Target, recombination protein NinB (possibly a single domain of it): MEKQVFNLVSPLVRRNAAHAIANVPDGYRCELRPRTRTLDQNSLLWSCLNDLARQVEWPINGKQERLSPHDWKDIMTASLWQENRVAMGVRGGFVMLGRRTSTMSVRAMTELVDFIHAFGDDHGVQWSPTSLGRDL

Starting binder, a 92-residue minibinder: SAEDEVDKIMDDANYLLVLAKEAIRNGEMSKELAKEFYKKIAELETKIDILEDEMEESTTLSKETIKKILNLLEDLRELLSELKQIIEEAIQ

Structure prediction before any mutation:
Amino acid sequence: MEKQVFNLVSPLVRRNAAHAIANVPDGYRCELRPRTRTLDQNSLLWSCLNDLARQVEWPINGKQERLSPHDWKDIMTASLWQENRVAMGVRGGFVMLGRRTSTMSVRAMTELVDFIHAFGDDHGVQWSPTSLGRDL
Amino acid sequence: SAEDEVDKIMDDANYLLVLAKEAIRNGEMSKELAKEFYKKIAELETKIDILEDEMEESTTLSKETIKKILNLLEDLRELLSELKQIIEEAIQ
Repeated sequence: MEKQVFNLVSPLVRRNAAHAIANVPDGYRCELRPRTRTLDQNSLLWSCLNDLARQVEWPINGKQERLSPHDWKDIMTASLWQENRVAMGVRGGFVMLGRRTSTMSVRAMTELVDFIHAFGDDHGVQWSPTSLGRDL
Repeated sequence: SAEDEVDKIMDDANYLLVLAKEAIRNGEMSKELAKEFYKKIAELETKIDILEDEMEESTTLSKETIKKILNLLEDLRELLSELKQIIEEAIQ
């Protein structure tokens, strides 16, 4: 039996939640609590990464290729914080390790998004509205 | 590690959310495409369930780490709920 979560933000979702409660087998637990976070920063980040994935080629083993948003996350996080750690590694001969974003602070996430915007601007990216913070 | 797995699930869920919103914006969210999203969402929900069970059984992780992971899994369920909601509204 799978756990179901309903964010009660519209009449449609409220109806779906009520229907689920009425139809689950006996023994299910119902839990009501406030939402635990907003999704704005993550939505902004992944919209930016998607824009990079669709518009920017990157040299991989000497060939220009398009990368996935997941690859861009690894490149961007490693690049931002490896630049601050040049003394820790040798330039030109390193293994790039991306960072987790699921536990990143608001400040670190803002820095990452700003870094990505600057990079994309330098590479002619046309940002989607969500990447500019205007859409949901 | 459990923290790496949570991060990957979160990445996958956020990417699905971006793709769904883009498809909806472009008028491309059909019932057929919605079924593909629901399949991927169910796969992520299964991974969340497995990870929650592992946290309940863990004898090697600190209580603080377990609590942090469980909170992130709750955030993931909220994100996946939003994803299902916007898809459902789009295919009305």

The site on NinB comprised a helical surface around Trp46, His70 and Lys73, the loop bearing Arg100 to Ser102, and the N-terminal segment. Binder helix 1 lay along the helical surface and the loop, while helix 3 reached target Arg33 and the N-terminal segment. All structures were computed, and every effect on binding was inferred from the modelled interface rather than measured.

## Trial 1

Ser81Ile replaced a helix 3 serine that hydrogen-bonded to the backbone of target Val5. Predicted binding was essentially unchanged, and the starting design was retained. The isoleucine rested against target Lys3, Gln4 and Val5, so added packing may have offset the lost hydrogen bond.

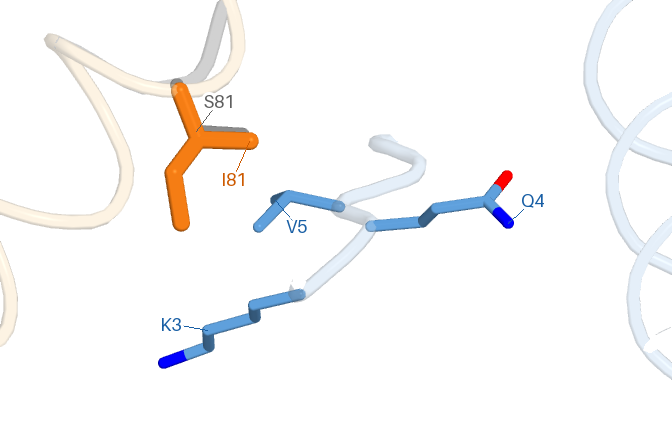
Ser81Ile beside target Lys3, Gln4 and Val5, with the old side chain gray, the new one orange and target residues blue. These views use one predicted model apiece and draw its polar contacts as dashes; the text counts only contacts that most of the models share.

## Trial 2

Asp12His and Gln85Leu altered residues that hydrogen-bonded to target His70 and contacted target Val13, respectively. The variant's predicted affinity was lower than that of the starting design. His12 only grazed His70 and Leu85 found no stable partner, so either loss could have contributed.

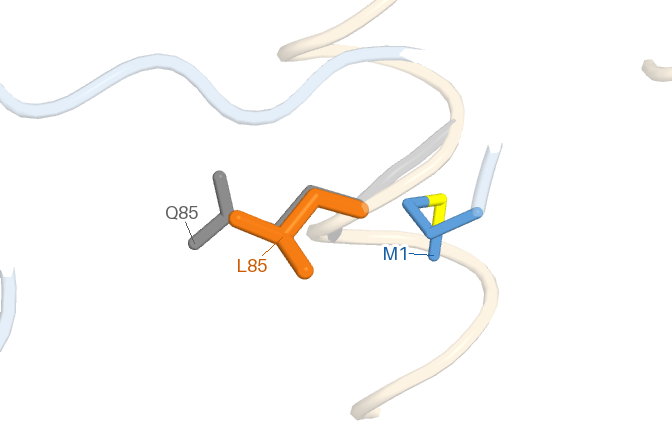
Gln85Leu, shown with target Met1.

## Trial 3

Tyr15Phe, Glu22Ala and Lys68His were combined. On the target, Tyr15 had lain against Trp46, Pro69 and His70, Glu22 had paired with Arg54, and Lys68 had brushed Thr103. The set was a predicted loss for binding. Phe15 kept the tyrosine's partners, but the Arg54 salt bridge disappeared and the binder shifted, obscuring the individual effects.

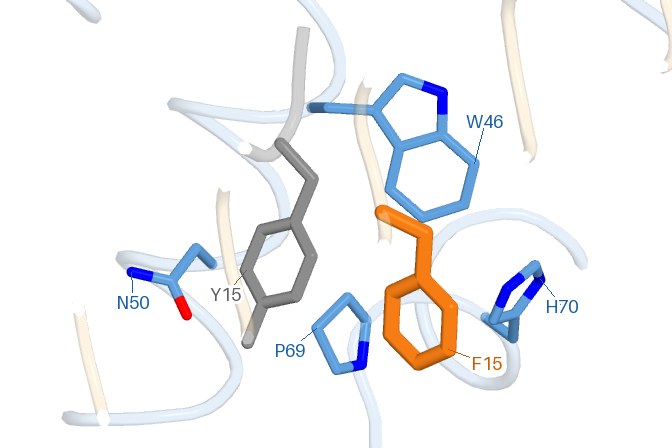
Tyr15Phe with target Trp46, Asn50, Pro69 and His70.

## Trial 4

Leu19Ala and Glu52Asn changed residues with little or no target contact, while Glu78Asp shortened a side chain paired with target Arg33. In modelled binding, the variant was inferior to the starting design. Asp78 formed salt bridges with target Lys3 and Arg33, although binder Ser81 lost its hydrogen bond. The contacts offered no clear explanation.

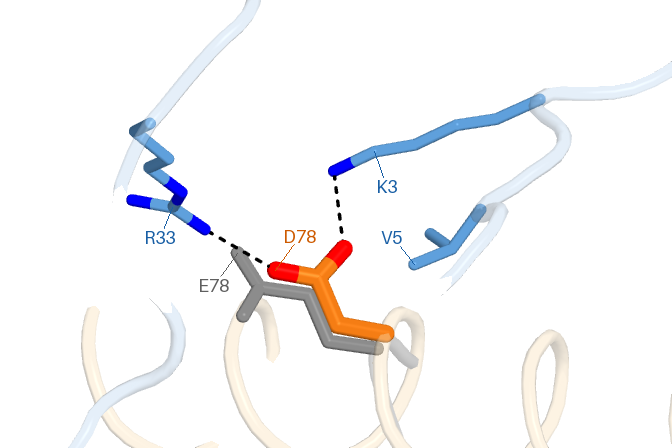
Glu78Asp with target Lys3, Val5 and Arg33.

## Trial 5

Glu22His, Leu72Gly and Asp75Gly replaced the salt-bridge partners of target Arg54 (Glu22) and Arg37 (Asp75), plus a leucine at the interface margin. Predicted binding was greatly weakened, and the binder could not be placed reliably. Besides the removal of acidic groups, the flexible glycines may have destabilized helix 3.

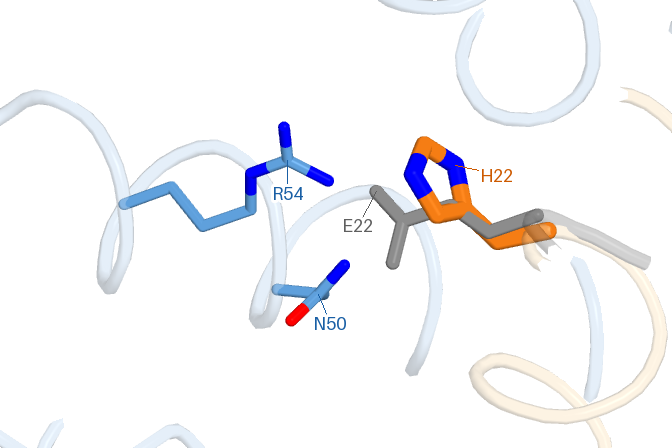
Glu22His with target Asn50 and Arg54.

## Trial 6

Asp12Ile replaced the hydrogen-bond partner of target His70, and Glu88Lys reversed a charge without steady target contact. Computed affinity fell below that of the starting design. Ile12 scarcely reached His70, and Lys88 remained unengaged. As in trial 2, the missing hydrogen bond was a plausible but unisolated cause.

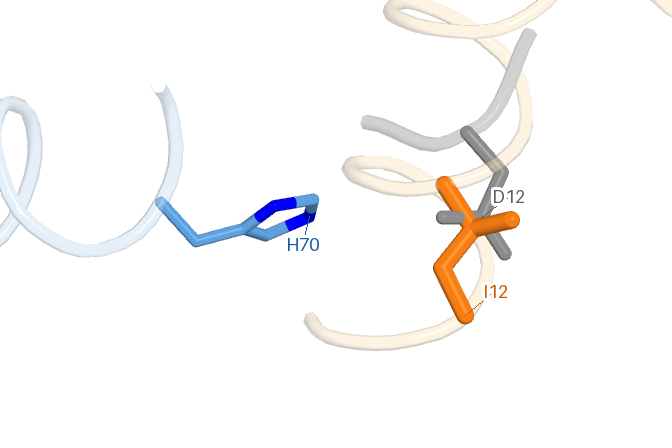
Asp12Ile beside target His70.

## Trial 7

Asn14Phe changed a helix 1 residue lying against target Asn42 and Trp46. It was a predicted gain for binding, and the variant became the best design so far. Phe14 kept those neighbours and added target Leu39 and Ser43. The ring probably buried nonpolar surface between the leucine and tryptophan that a small amide could not cover.

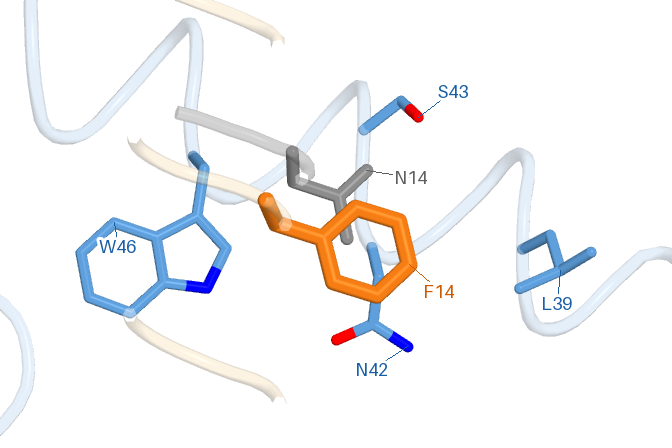
Asn14Phe among target Leu39, Asn42, Ser43 and Trp46.

## Trial 8

Met10Gln, Leu17Glu and Glu78Asp were added to the Phe14 design. On the target, Met10 had contacted Ser102, Leu17 had skimmed Ser43, and Glu78 had engaged Val5 and Arg33. The variant was superior in predicted binding, and all three substitutions were carried forward.

Gln10 hydrogen-bonded to target Asn42, Glu17 paired with target Arg35 and hydrogen-bonded to Ser43, and Asp78 bridged target Lys3 and Arg33. Polar side chains apparently suited these polar, basic surroundings, although no single substitution could be credited.

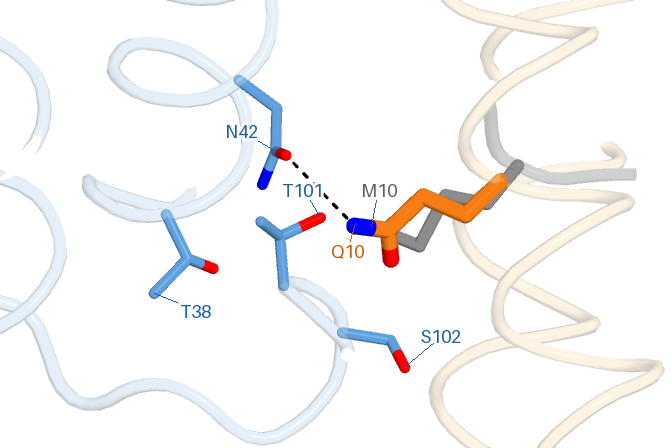
Met10Gln with target Thr38, Asn42, Thr101 and Ser102.

## Trial 9

Asp11His replaced an aspartate that lay against target Trp46 and paired with Lys73, while Leu72Asn changed a residue marginally touching target Ser102. Modelled binding weakened sharply relative to the best design so far. His11 hydrogen-bonded to target Thr101, but both its position and binder Asp7 lost their salt bridges to Lys73. Asn72 stayed peripheral, suggesting that the uncompensated lysine was the larger problem.

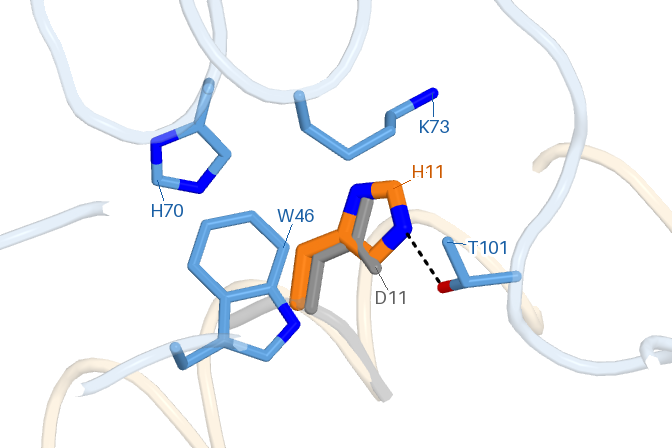
Asp11His with target Trp46, His70, Lys73 and Thr101.

## Trial 10

Asp78Trp replaced the acid paired with target Lys3 and Arg33. Predicted affinity remained about the same, and Asp78 was retained. The tryptophan lay against target Val5 and Arg33, while binder Glu82 and Gln85 lost some packing. Contact with the large ring may have compensated for the salt bridges.

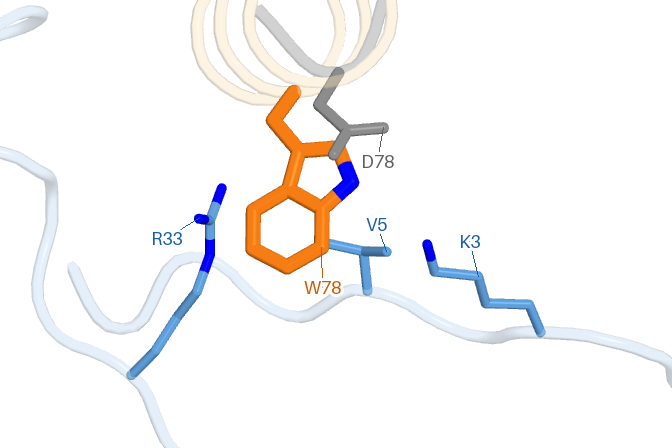
Asp78Trp with target Lys3, Val5 and Arg33.

## Trial 11

Phe14Leu, Glu17Leu and Glu82Asp were combined. On the target, Phe14 had spanned Leu39 to Trp46, Glu17 had engaged Arg35 and Ser43, and Glu82 had contacted Val5 and Asn7. Together they were a large predicted loss for binding. Leu14 no longer reached Leu39, Leu17 could form neither polar bond, and the shorter Asp82 hardly met Asn7. The cost was probably shared.

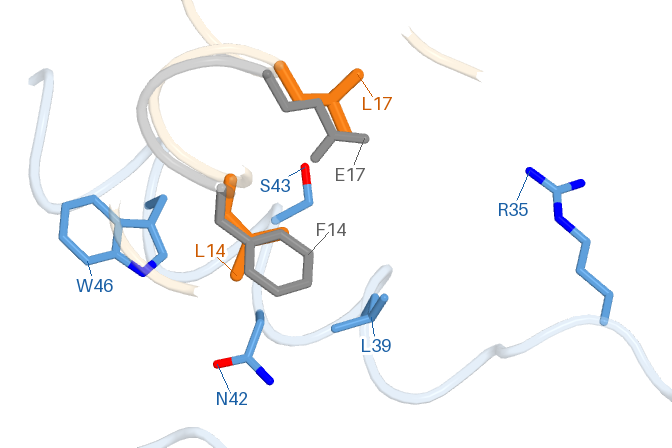
Phe14Leu and Glu17Leu with target Arg35, Leu39, Asn42, Ser43 and Trp46.

## Trial 12

Ser1Trp, Asp12His and Gln85Phe altered residues that, respectively, grazed target Arg100, hydrogen-bonded to His70 and hydrogen-bonded to the Val5 backbone. In computed binding, the variant was far inferior to the best design so far. None of the new rings made substantial target contact, and binder Glu17 lost its salt bridge. Bulk had seemingly displaced polar bonds without supplying packing.

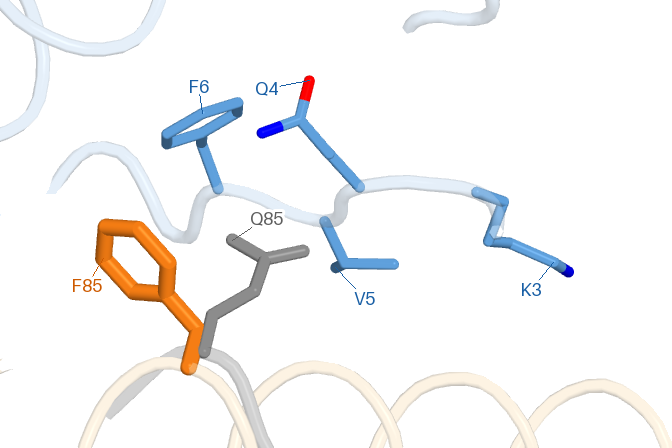
Gln85Phe with target Lys3, Gln4, Val5 and Phe6.

## Trial 13

Gln10Leu, Leu19Gln and Glu74Lys were tested together. On the target, Gln10 had hydrogen-bonded to Asn42, Leu19 had brushed Asn50 and Arg54, and Glu74 had paired with Lys3. Predicted binding weakened. Leu10 lacked the hydrogen bond, Gln19 made no stable contact, and Lys74 paired with target Glu31 but approached Arg33. Both the lost bond and charge repulsion may have contributed.

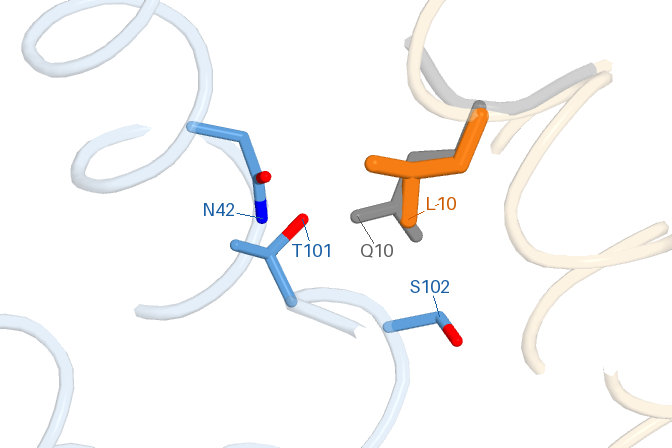
Gln10Leu with target Asn42, Thr101 and Ser102.

## Trial 14

Leu72Asn and Ser81Ile changed helix 3 residues that skimmed target Ser102 and contacted Val5, respectively. Predicted affinity exceeded that of the best design so far, and both substitutions were carried forward.

Ile81 lay against target Lys3, Gln4 and Val5, while Asn72 remained marginal. Binder Asp75 gained contact with target Leu39, and binder Glu82 hydrogen-bonded to the backbone of target Asn7. Helix 3 may have seated better, but Ser81Ile alone had been neutral in trial 1, so the gain could reflect Asn72 or the changed background.

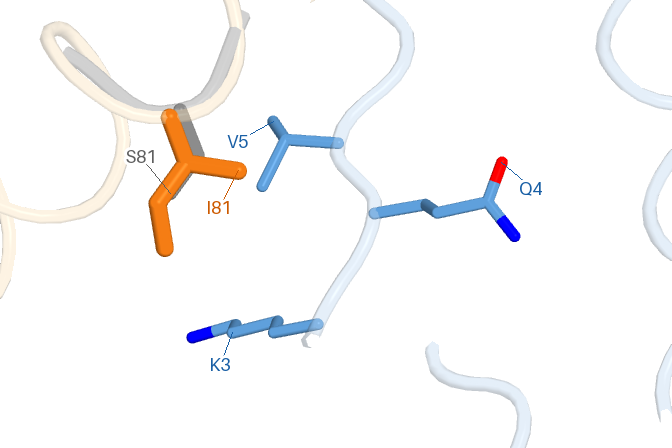
Ser81Ile against target Lys3, Gln4 and Val5.

## Trial 15

Gln10Met replaced the hydrogen-bond partner of target Asn42, and Phe14Trp enlarged the ring between target Leu39 and Trp46. The pair was a predicted loss for binding. Trp14 reached no additional residues, and Met10 kept only the contact with target Ser102. The missing hydrogen bond or a poorer fit of the larger ring could have been responsible.

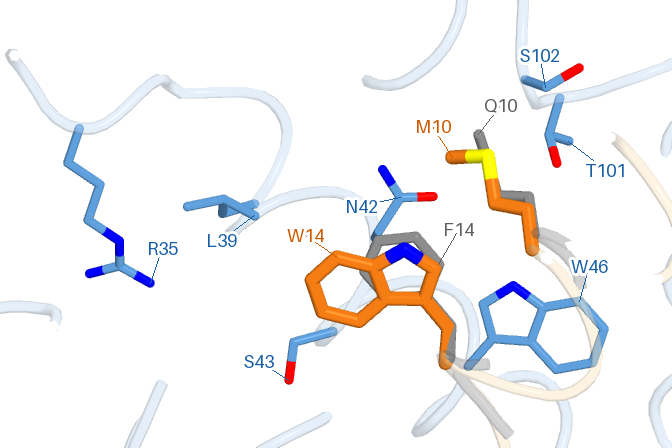
Phe14Trp and Gln10Met with target Arg35, Leu39, Asn42, Ser43, Trp46, Thr101 and Ser102.

## Trial 16

Gln10Glu and Asp11Tyr altered the polar partners of target Asn42 and Lys73. In modelled binding, the variant was markedly inferior to the best design so far. Glu10 lost the hydrogen bond, and although Tyr11 bonded to the backbone of target Thr101, neither it nor binder Asp7 formed a salt bridge with Lys73. The resemblance to trial 9 suggested that a ring could not replace Asp11.

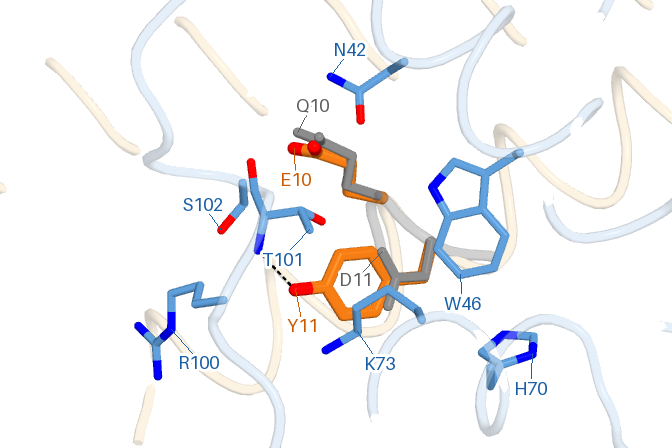
Asp11Tyr and Gln10Glu with target Asn42, Trp46, His70, Lys73, Arg100, Thr101 and Ser102.

## Trial 17

Asp4Glu and Glu22Arg changed the acids paired with target Arg100 and Arg54. Computed binding weakened relative to the best design so far. Glu4 preserved its salt bridge, although binder Ser1 lost its bond to Arg100. Arg22 paired with target Asp51 but sat close to Arg54, where repulsion may have outweighed the new pairing.

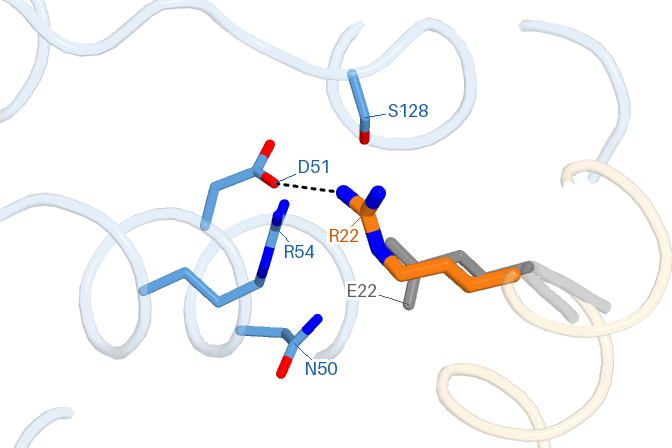
Glu22Arg with target Asn50, Asp51, Arg54 and Ser128.

## Trial 18

Arg25Tyr and Glu74Gly replaced residues that only lightly touched target Thr130 and Lys3. Predicted affinity was about the same, and neither substitution was kept. Tyr25 rested on target Leu136, while Gly74 made no stable contact. Both positions appeared to contribute little in this background.

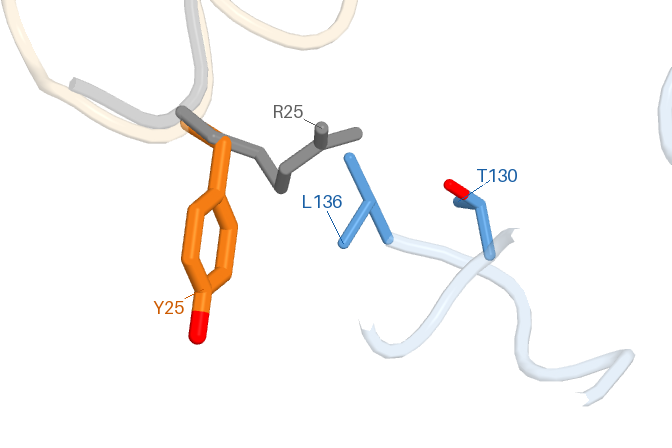
Arg25Tyr with target Thr130 and Leu136.

## Trial 19

Asp4Glu, Glu17Leu and Lys21Arg were combined. On the target, Asp4 had paired with Arg100, Glu17 had engaged Arg35 and Ser43, and Lys21 had hydrogen-bonded to the Leu136 backbone. The set was a predicted loss for binding. Glu4 kept its salt bridge, but Leu17 lost the polar bonds and Arg21 approached Arg35. That target arginine had thus exchanged an acidic partner for a probably repulsive neighbour.

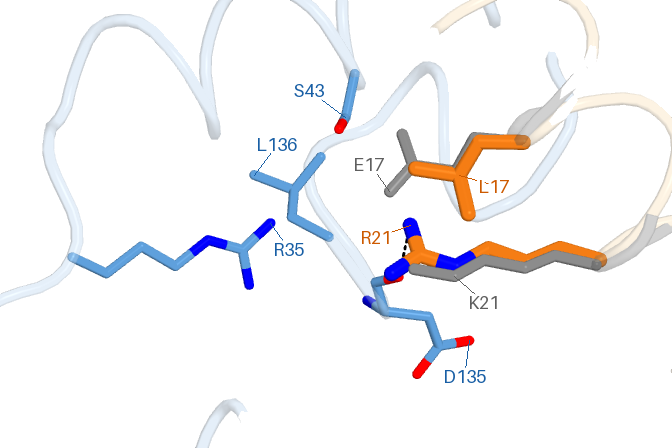
Lys21Arg and Glu17Leu with target Arg35, Ser43, Asp135 and Leu136.

## Final design

The best design overall came from trial 14 and carried Met10Gln, Asn14Phe, Leu17Glu, Leu72Asn, Glu78Asp and Ser81Ile. Its interface was modelled with confidence, and its predicted binding was far better than that of the starting design.

Final sequence: SAEDEVDKIQDDAFYLEVLAKEAIRNGEMSKELAKEFYKKIAELETKIDILEDEMEESTTLSKETIKKILNNLEDLRDLLIELKQIIEEAIQ

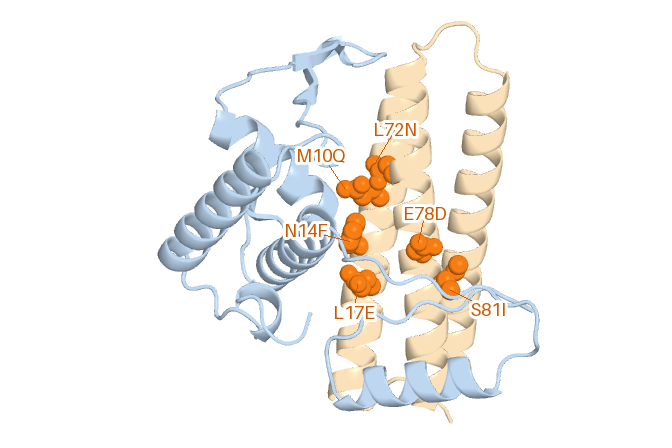
The final complex, with the target pale blue, the binder pale orange and side chains differing from the start as orange spheres.

## Preferences of the target

The predictions favored a compact hydrophobic patch on binder helix 1, surrounded by acidic and polar side chains. Phe14, Tyr15 and Val18 covered target Trp46, and phenylalanine at position 14 was the only substitution to improve predicted binding alone. Around this patch, the favored designs paired Asp7 and Asp11 with target Lys73, Asp4 with target Arg100, Glu17 with target Arg35 and Glu22 with target Arg54. Gln10 and Asp12 supplied hydrogen bonds to target Asn42 and His70.

On helix 3, Ile81, Glu82 and Gln85 held the target's N-terminal segment through packing and backbone hydrogen bonds, while position 78 accepted either aspartate or tryptophan.

The predictions disfavored variants with rings in place of Asp11, nonpolar residues at positions 10, 12, 17 or 85, positive charges placed beside target arginines, or glycines at both 72 and 75. These cautions came from combined substitutions, so the cost of each individual change remained uncertain.